# Reading an antibody interface one edit at a time: the DUF3906 domain

## The target and its site

The target is a DUF3906 domain-containing protein; "DUF" marks a domain of unknown function. The binder is an antibody Fv, with a heavy chain (HC) and a light chain (LC). Residues are numbered sequentially along each chain as shown here, not by an antibody scheme.

Target sequence: MNLYRFEVTLKGNEVIHVVIAAENDEDAFRLVDVEIEKHFLKLPEIQDISLYEKKKIRKGNGFVLSRLETA

Starting binder, HC then LC: VH: EVQLQQSGTVLARPGTSVKMSCKASGYTFTDYNIHWVKQRPGQGLEWIGSINTKNGEANYKQKFKGKAKLTAVTSASTAYMEVNSLTNEDSAVYYCTRLSYNSKLDYWGQGTLVTVSA VL: DIQMTQTTSSLSASLGDRVTIGCRASQDIWRQVNWYQQKPDGAVRLLIYYASSLGSGVPSRFSGSGSGTHFSLTISNLEQEDIGTYFCHQRFTKPRTFGSGTKLEIK

Computed backbone of the complex, before any changes:
């Protein structure tokens, strides 16, 4: 079981980060679409999904999320 | 019809800078990021970075940070790349391309040839 | 960074042939691969995205397959306009990386 962080680019150049818990990379990528559909009232056009970080789910693991983590 | 028109061939001396352009037409410029790709003679394609055409934020491959500068002028629907401190290693064709739905680089400019010689 | 390896640097084939170009990723990237064609004049276009989906306006004689670490681009019924260099491209993580390319020539 892993914790995944994705960088997602939406049409109109909005960049968001999506965090997913999944057993493997395939499920994680598919679940990004699912979480975006749950989050937005109007389904946005997803231009890009990029795996940014991946960690095992263990006590003490986590991600630091910052507005300036791009580039 | 979507087009990315790039500026013409540049002959430059070592140590100087070059600024090249990529003019977009046929779509809403601020809806899509522009990516830049380098190709040295006889070599493959290498990603340089991208520019957010709406807010002007750029992302770079580590080796190009400080070497390349990406900008965009929304009113002109044009993206720019400046490459500084030119060396022979910078002699290449540079492409701009548009990132669209499902990670597609779906339209490419014709390329800008930069030749750096003493 | 993820390396994309195209071990065949050049390939010659006859008109009408079926040609397969391979690409290997340095780690499991599942289906996060695109294919691009560069014509002899330098023009680049998208052929295949998401391992097997055809790009807009791409002839059906082009097909893509594979998952995990091994990917293939197949051209059936080879035509003269198919001369060029073919690059795989991973869209799994940043920085984005391309294969070294496979140059296709017609005998």
């Amino acid at each position: 079981m892993n914790l995944y962080r994705f960088e997602v680019t939406l049409k109109g150049n909005e960049v968001i980060h999506v965090v997913i818990a999944a057993e493997n990379d395939e499920d994680a990528f598919r679940l990004v679409d699912v979480e975006i559909e749950k989050h937005f009232l109007k389904l946005p056009e997803i231009q890009d999904i990029s795996l940014y970080e991946k960690k095992k789910i263990r006590k003490g693991n986590g991600f630091v999320l910052s507005r300036l983590e791009t580039a | 019809e979507v087009q990315l028109q790039q500026s013409g061939t540049v002959l430059a001396r070592p140590g100087t800078s070059v600024k090249m352009s990529c003019k977009a037409s046929g779509y809403t410029f601020t809806d899509y990021n522009i990516h830049w790709v380098k190709q040295r003679p006889g070599q493959g394609l290498e990603w340089i970075g991208s520019i957010n055409t709406k807010n002007g934020e750029a992302n770079y491959k580590q080796k190009f940070k400080g070497k390349a500068k990406l900008t965009a002028v929304t009113s002109a629907s044009t993206a720019y790349m400046e490459v500084n401190s030119l060396t022979n290693e910078d002699s290449a064709v540079y492409y701009c391309t548009r990132l669209s739905y499902n990670s597609k680089l779906d339209y490419w400019g014709q390329g800008t040839l930069v030749t750096v010689s003493a | 960074d993820i390396q994309m390896t195209q071990t065949t640097s050049s390939l010659s084939a006859s008109l009408g042939d079926r040609v397969t170009i391979g690409c290997r990723a340095s780690q499991d990237i599942w289906r996060q691969v695109n294919w691009y064609q560069q014509k002899p004049d330098g023009a680049v276009r998208l052929l295949i995205y998401y391992a097997s989906s055809l790009g807009s306006g791409v002839p059906s004689r082009f097909s893509g397959s594979g998952s995990g670490t091994h990917f293939s681009l197949t051209i059936s019924n080879l035509e003269q306009e198919d001369i060029g260099t073919y690059f795989c491209h991973q869209r799994f993580t940043k920085p984005r990386t391309f294969g070294s390319g496979t140059k296709l020539e017609i005998k």

The site mixes three surfaces. A helix offers D25, E26 and F29; strands offer E7, N13, Q47, D48, S50 and L51; loops add K11, G12 and E45. It is therefore a patchwork of charged and polar groups, with F29 and L51 as greasy spots.

In the starting model, the HC covered the N13 and Q47 side. CDR-H1 and CDR-H2 gathered around target N13, while CDR-H3 ran along Q47 and D48. The LC covered the helix and the neighboring strand: W30 packed on E26, Q32 on F29, and F92 on D25, F29 and L51. LC K94 and R96 formed salt bridges with target E7 and D48.

Every structure here, and every gain, loss or tie in binding, was computed, not measured. Each candidate below was compared with the running best, which began as the starting binder.

## CDR-L3 against the helix and strand

It was HC S100→G + LC F92→Y that was being evaluated, and the resulting candidate was predicted to be a tighter binder of the target than the running best. It became the new running best. HC residue 100, in CDR-H3, made only slight contact with target Q47 before and after. LC residue 92, in CDR-L3, kept its packing on D25, F29 and L51 and its backbone pairing with L51, and gained a hydrogen bond to D25. Tyrosine's polar hydroxyl probably suits that acidic neighbor, though the two edits were not separated. Elsewhere, HC N33 gained a hydrogen bond to N13 and LC W30 lost one to E26.

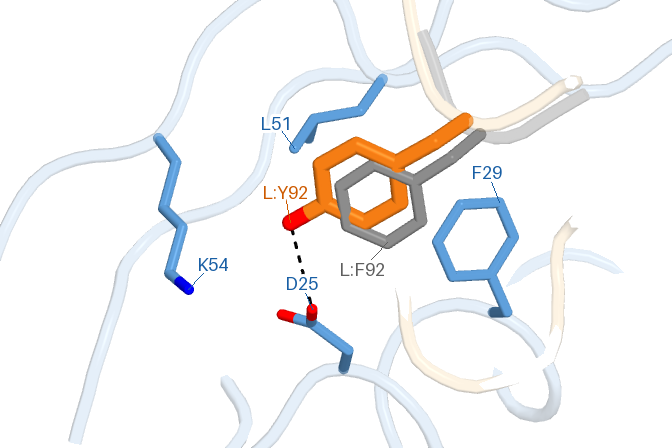
LC F92→Y beside target D25, F29, L51 and K54, with the old side chain in gray, the new one in orange and the target's residues in blue. Only one of the repeated predictions is pictured each time, with dashes for its possible hydrogen bonds; the discussion ignores those that don't recur across predictions.

HC K54→S + LC Y92→E seemed to diminish predicted affinity severely, so the running best stayed in place. HC K54, in CDR-H2, had packed on target N13, and LC Y92 had held D25, F29 and L51. Neither replacement could be placed with confidence, so the new contacts are unknown. One likely problem is charge: glutamate puts a second acid near target D25 and gives up the aromatic ring.

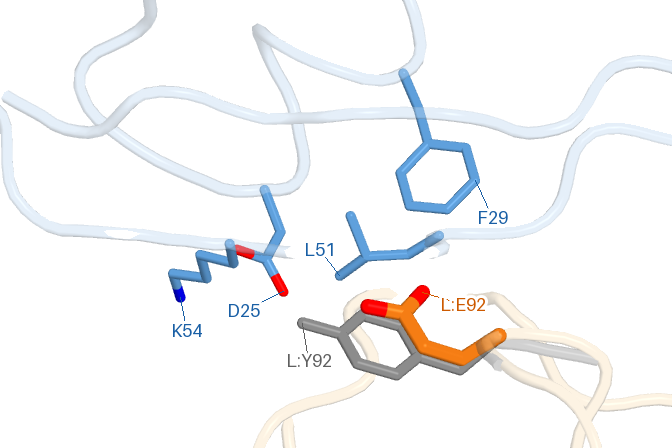
LC Y92→E beside target D25, F29, L51 and K54.

## CDR-H1 over the K11 loop, and its light-chain partners

Tagged HC D31→E + LC T93→G, the next candidate was predicted to bind the target far less readily, and it was set aside. HC D31, in CDR-H1, had packed on target K11, paired backbone to backbone with G12, and used its backbone to hydrogen-bond Q47. LC T93, in CDR-L3, had hydrogen-bonded the backbone of L51 through its side chain. The model gave no reliable placement for either new residue. Glycine has no side chain with which to replace threonine's hydrogen bond, which may be part of the loss; glutamate's share is unclear.

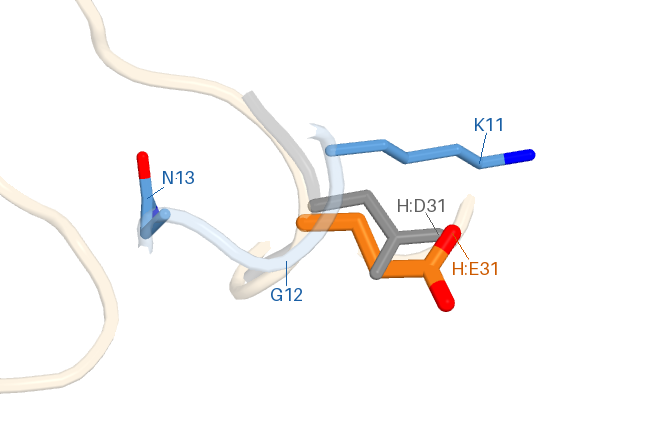
HC D31→E beside target K11, G12 and N13.

In terms of binding the target, HC Y32→S + LC Y92→H presumably made the candidate far inferior to the running best, by prediction, and it was not kept. HC Y32, in CDR-H1, had packed on target Q47; serine made only slight contact with Q47 and N13. LC H92 kept the hydrogen bond to D25 and the backbone pairing with L51, but packed only on F29. Nearby, HC D31 lost its K11 and G12 contacts and HC N33 lost a backbone hydrogen bond to N13, while HC N52 and K54 gained hydrogen bonds to N13 and G12. Both edits shrank an aromatic side chain, and the lost packing surface is a plausible cause.

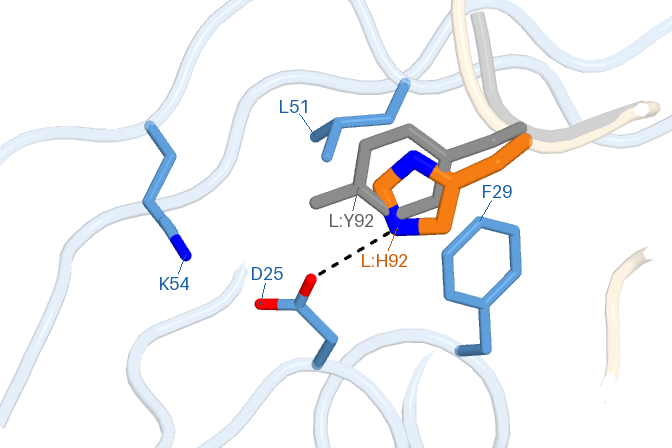
LC Y92→H beside target D25, F29, L51 and K54.

Given HC T30→R + LC W30→Y, the binder would likely bind the target much worse, according to the prediction. The running best did not change. HC residue 30, in CDR-H1, kept its backbone hydrogen bond to target N13. LC residue 30, in CDR-L1, shifted from packing on E26 and F29 to packing on D25 and E26. HC D31 again lost its K11 packing and G12 pairing, though it now packed on G12, and HC N33 lost its backbone hydrogen bond to N13. There were gains too: HC N52 hydrogen-bonded N13, and HC K54 formed a salt bridge with target E14. With contacts both won and lost, the model does not show which change mattered most.

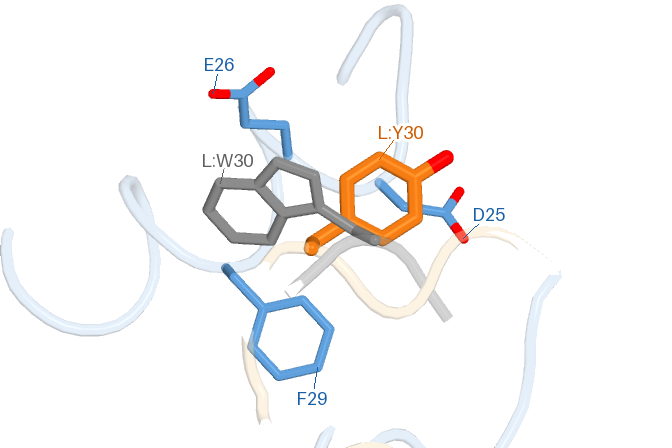
LC W30→Y beside target D25, E26 and F29.

## N13 under CDR-H2, F29 under CDR-L1

If HC N52→G was tested, it should have come out ahead of the running best, the prediction said, and it was carried forward. HC N52, in CDR-H2, had packed on target N13 and hydrogen-bonded its backbone. Glycine barely met N13, yet its neighbors rearranged: HC T53 and K54 gained backbone hydrogen bonds to N13, and HC D31 gained a salt bridge with K11. In exchange, HC N33 lost its backbone hydrogen bond to N13, and T53 lost its earlier one. This edit stood alone, so the predicted gain belongs to it. Perhaps removing a side chain gave the loop's backbone room to approach N13.

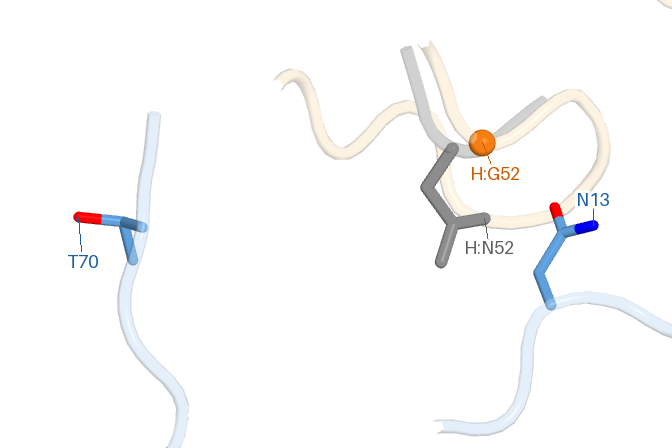
HC N52→G beside target N13 and T70.

It was LC Q32→F that was being evaluated, and the resulting candidate was predicted to be a much looser binder of the target than the running best. It was dropped. LC Q32, in CDR-L1, had packed on target F29, where a second aromatic ring might look attractive. But phenylalanine could not be placed confidently. A bulkier side chain may simply not fit there, and since this was a single edit, the predicted loss is its own.

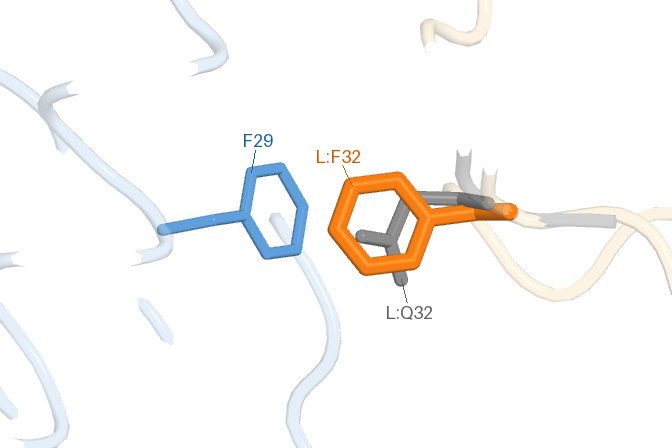
LC Q32→F beside target F29.

HC Y32→Q + HC K54→T seemed to diminish predicted affinity, plainly but less drastically than several earlier edits, and the running best stood. HC T54 kept lysine's backbone hydrogen bond to target N13 and its packing there, and added another hydrogen bond. HC Q32 made only slight contact with N13 and Q47. HC N55, the next CDR-H2 residue, lost two hydrogen bonds and its packing on N13, while T53 gained a hydrogen bond. The missing aromatic ring at HC 32 may have contributed, but the pair was tested together.

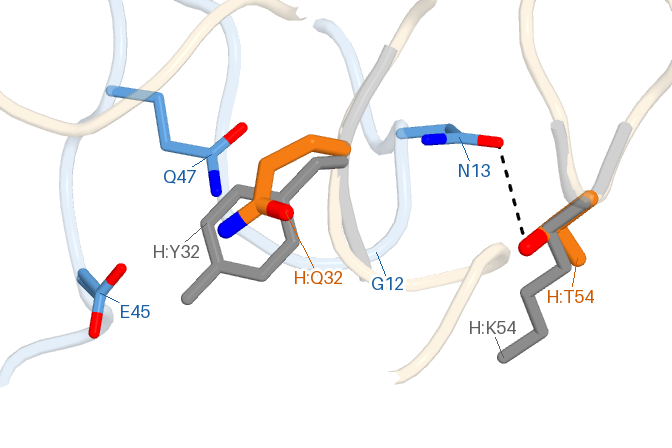
HC Y32→Q and HC K54→T beside target G12, N13, E45 and Q47.

## The CDR-H3 strand contact and the CDR-H2 loop

Tagged HC E57→M + HC S103→Y, the next candidate was predicted to bind the target far less readily, so it was left behind. HC E57, in CDR-H2, had only brushed target E69, so it had little contact to lose. HC S103, in CDR-H3, had paired backbone to backbone with Q47 and hydrogen-bonded D48. Neither new residue had a dependable modelled position. Tyrosine is much larger than serine, and crowding at this close strand contact is a reasonable suspicion.

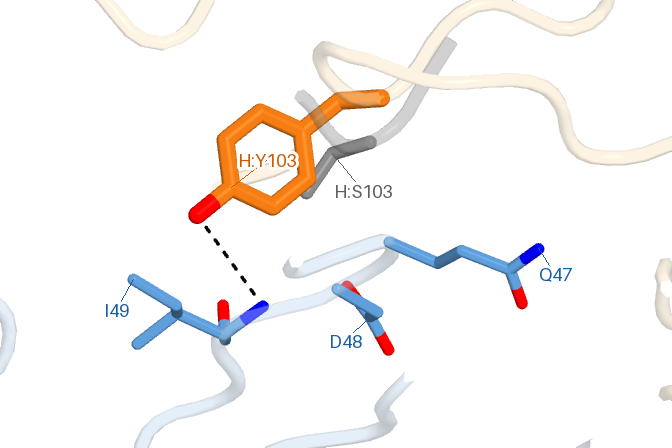
HC S103→Y beside target Q47, D48 and I49.

In terms of binding the target, HC G52→Q + HC K54→G presumably made the candidate far inferior to the running best, again by prediction. It was not adopted. HC Q52 packed on target N13 where glycine had barely touched it, and HC T53 gained a hydrogen bond there. But HC G54 lost lysine's packing and backbone hydrogen bond, and HC N55 lost all its N13 contacts. A larger side chain at 52 and none at 54 may together have spoiled the loop's fit.

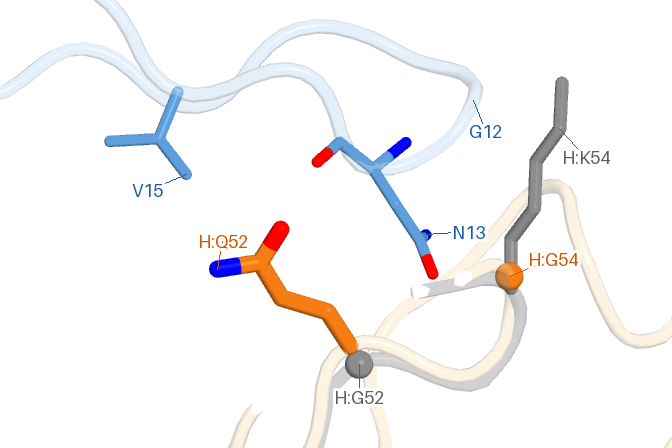
HC G52→Q and HC K54→G beside target G12, N13 and V15.

Given HC G52→E + LC T93→K, the binder would likely bind the target much worse, the prediction indicated, and the running best was retained. HC E52 packed on target N13, and LC K93 packed on L51, but T93's hydrogen bond to the backbone of L51 was gone. HC D31 lost its salt bridge with K11, and HC N55 lost both hydrogen bonds to N13, against one gained by T53. The extra packing apparently did not make up for the lost polar contacts.

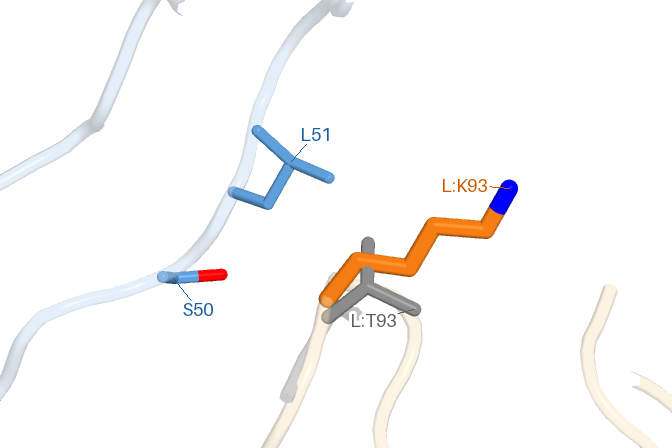
LC T93→K beside target S50 and L51.

## Around the loop again, and the edge of the helix

If HC D31→Q was tested, it should have come out about level with the running best, by prediction. With no gain, D31 stayed. Glutamine kept the packing on target K11, the backbone pairing with G12 and the backbone hydrogen bond to Q47. Being neutral, it could not keep the salt bridge with K11. HC N55 also stopped packing on N13. The backbone contacts and packing may matter more here than the charge.

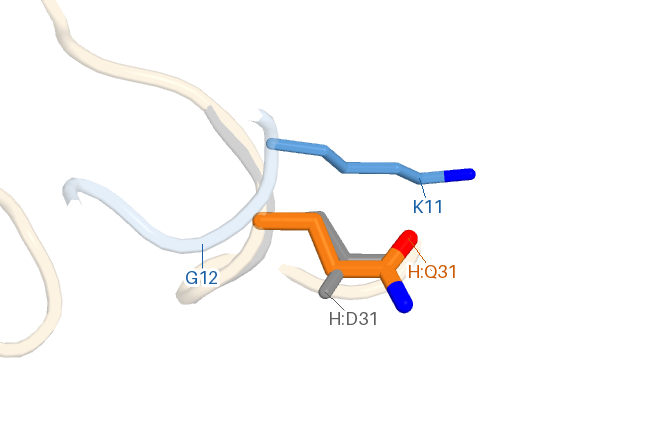
HC D31→Q beside target K11 and G12.

It was HC Y32→F + HC K54→I that was being evaluated, and the resulting candidate was predicted to be a much looser binder of the target than the running best. It went no further. HC F32 still packed on target Q47, while HC I54 packed on G12 and N13 but lost lysine's backbone hydrogen bond. HC D31 lost its pairing with G12, and HC N55 lost both hydrogen bonds to N13. A greasy side chain is probably a poor match for polar N13, though the tyrosine hydroxyl was removed at the same time.

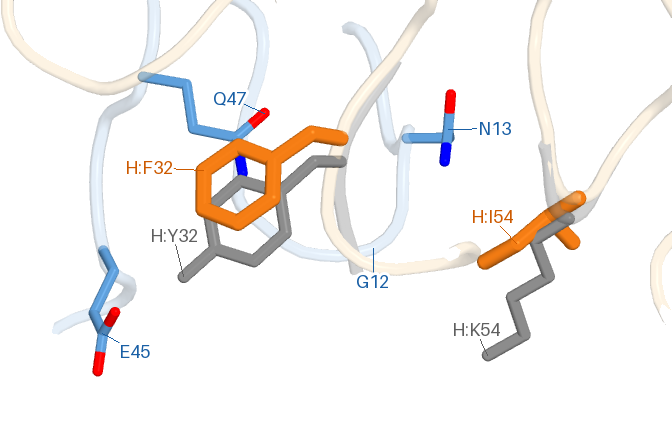
HC Y32→F and HC K54→I beside target G12, N13, E45 and Q47.

HC N33→R + HC G100→A seemed to enhance predicted affinity, and the pair was carried forward as the new running best. HC N33, in CDR-H1, had hydrogen-bonded target N13; arginine packed on T9 instead. HC A100 still made only slight contact with Q47, but its neighbor N102 gained a backbone pairing with I46. HC N55 lost its packing on N13. Arginine's longer side chain may explain the new contact with T9, but the two edits cannot be credited separately.

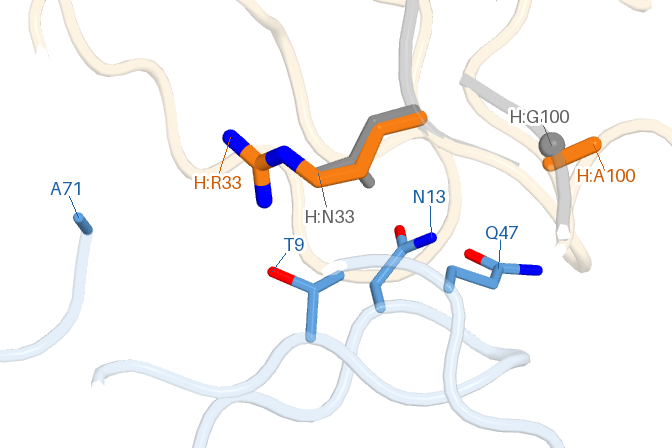
HC N33→R and HC G100→A beside target T9, N13, Q47 and A71.

Tagged LC Q32→T + LC T93→L, the next candidate was predicted to bind the target far less readily, and it was rejected. LC T32 still packed on target F29, and LC L93 packed on L51, which threonine had only grazed in this running best. The HC lost two contacts: N55's side-chain hydrogen bond to the backbone of N13, and N102's pairing with I46. These changes look too modest to explain so large a predicted drop.

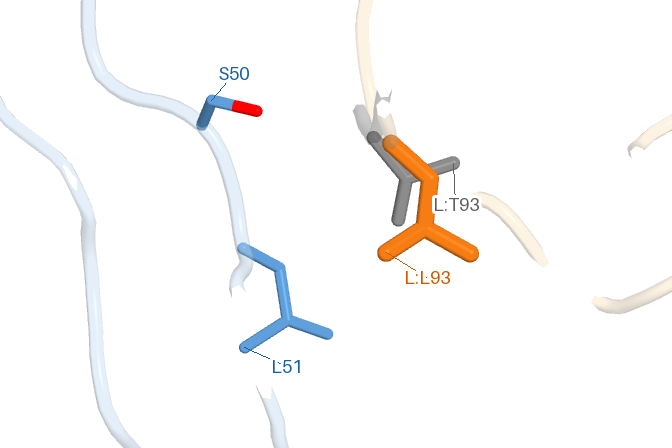
LC T93→L beside target S50 and L51.

In terms of binding the target, LC D28→R presumably made the candidate roughly on par with the running best, by prediction, so the running best was kept. LC D28, in CDR-L1, sat near target D25, acid facing acid. Arginine removed that clash of charge but found no steady contact of its own. Meanwhile HC N102 lost its pairing with Q47, and LC W30 lost its packing on F29. Relief in one place may have been offset by these losses.

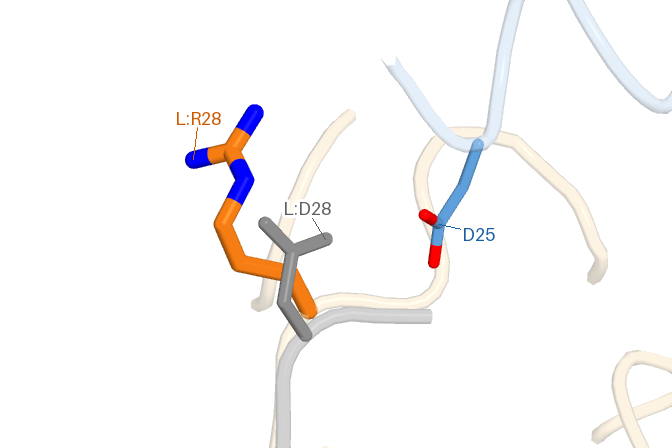
LC D28→R beside target D25.

## The final binder

The overall best was the candidate that introduced HC N33→R + HC G100→A. Relative to the start, it carries HC N33→R, HC N52→G, HC S100→A and LC F92→Y, and it is predicted to bind much better than the starting binder.

Final binder, HC then LC: VH: EVQLQQSGTVLARPGTSVKMSCKASGYTFTDYRIHWVKQRPGQGLEWIGSIGTKNGEANYKQKFKGKAKLTAVTSASTAYMEVNSLTNEDSAVYYCTRLAYNSKLDYWGQGTLVTVSA VL: DIQMTQTTSSLSASLGDRVTIGCRASQDIWRQVNWYQQKPDGAVRLLIYYASSLGSGVPSRFSGSGSGTHFSLTISNLEQEDIGTYFCHQRYTKPRTFGSGTKLEIK

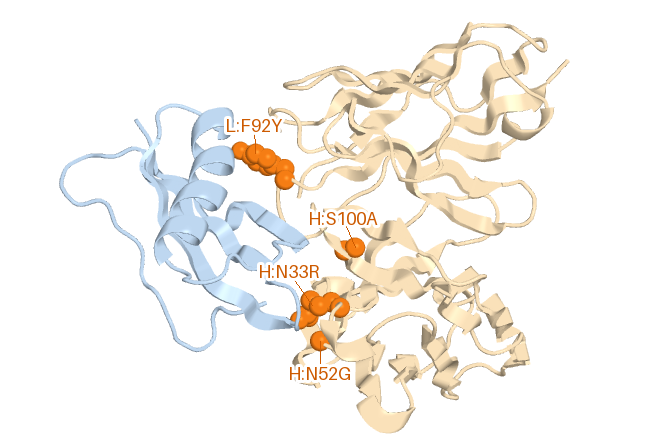
The whole final complex, with the target in pale blue, the binder in pale orange and the side chains that differ from the start as orange spheres.

## What this target wants from a binder

Around target N13, the predictions favor a CDR-H2 loop that makes contact through its backbone. Glycine at HC 52 was favored on its own, and the two larger polar replacements, tested in company, fared badly. Lysine is the safest choice at HC 54: serine, threonine, glycine and isoleucine all appeared in weaker candidates, though always beside another edit.

In CDR-H1, tyrosine at HC 32 is worth keeping for its packing on Q47, with the same caveat about paired edits. HC 31 tolerates aspartate or glutamine. Arginine at HC 33 came with a predicted gain, shared with alanine at HC 100. In CDR-H3, small serine at HC 103 suits the close contact with Q47 and D48, and a bulky replacement is best avoided.

On the light chain, tyrosine at 92 combines an aromatic face for F29 and L51 with a hydrogen bond to D25; glutamate and histidine accompanied large predicted losses. Glutamine at 32 should stay, with clear evidence against phenylalanine. Threonine at 93 also looks worth keeping, although its contacts do not fully say why. Tryptophan at 30 is the cautious choice, while 28 seems permissive. LC K94 and R96, never varied here, supply basic partners for target E7 and D48.

The broad lesson is that more contact was not reliably better. The predictions favor aromatic packing with a polar edge near the helix, close backbone contact at N13 and Q47, and restraint about adding bulk or grease where the fit is already tight.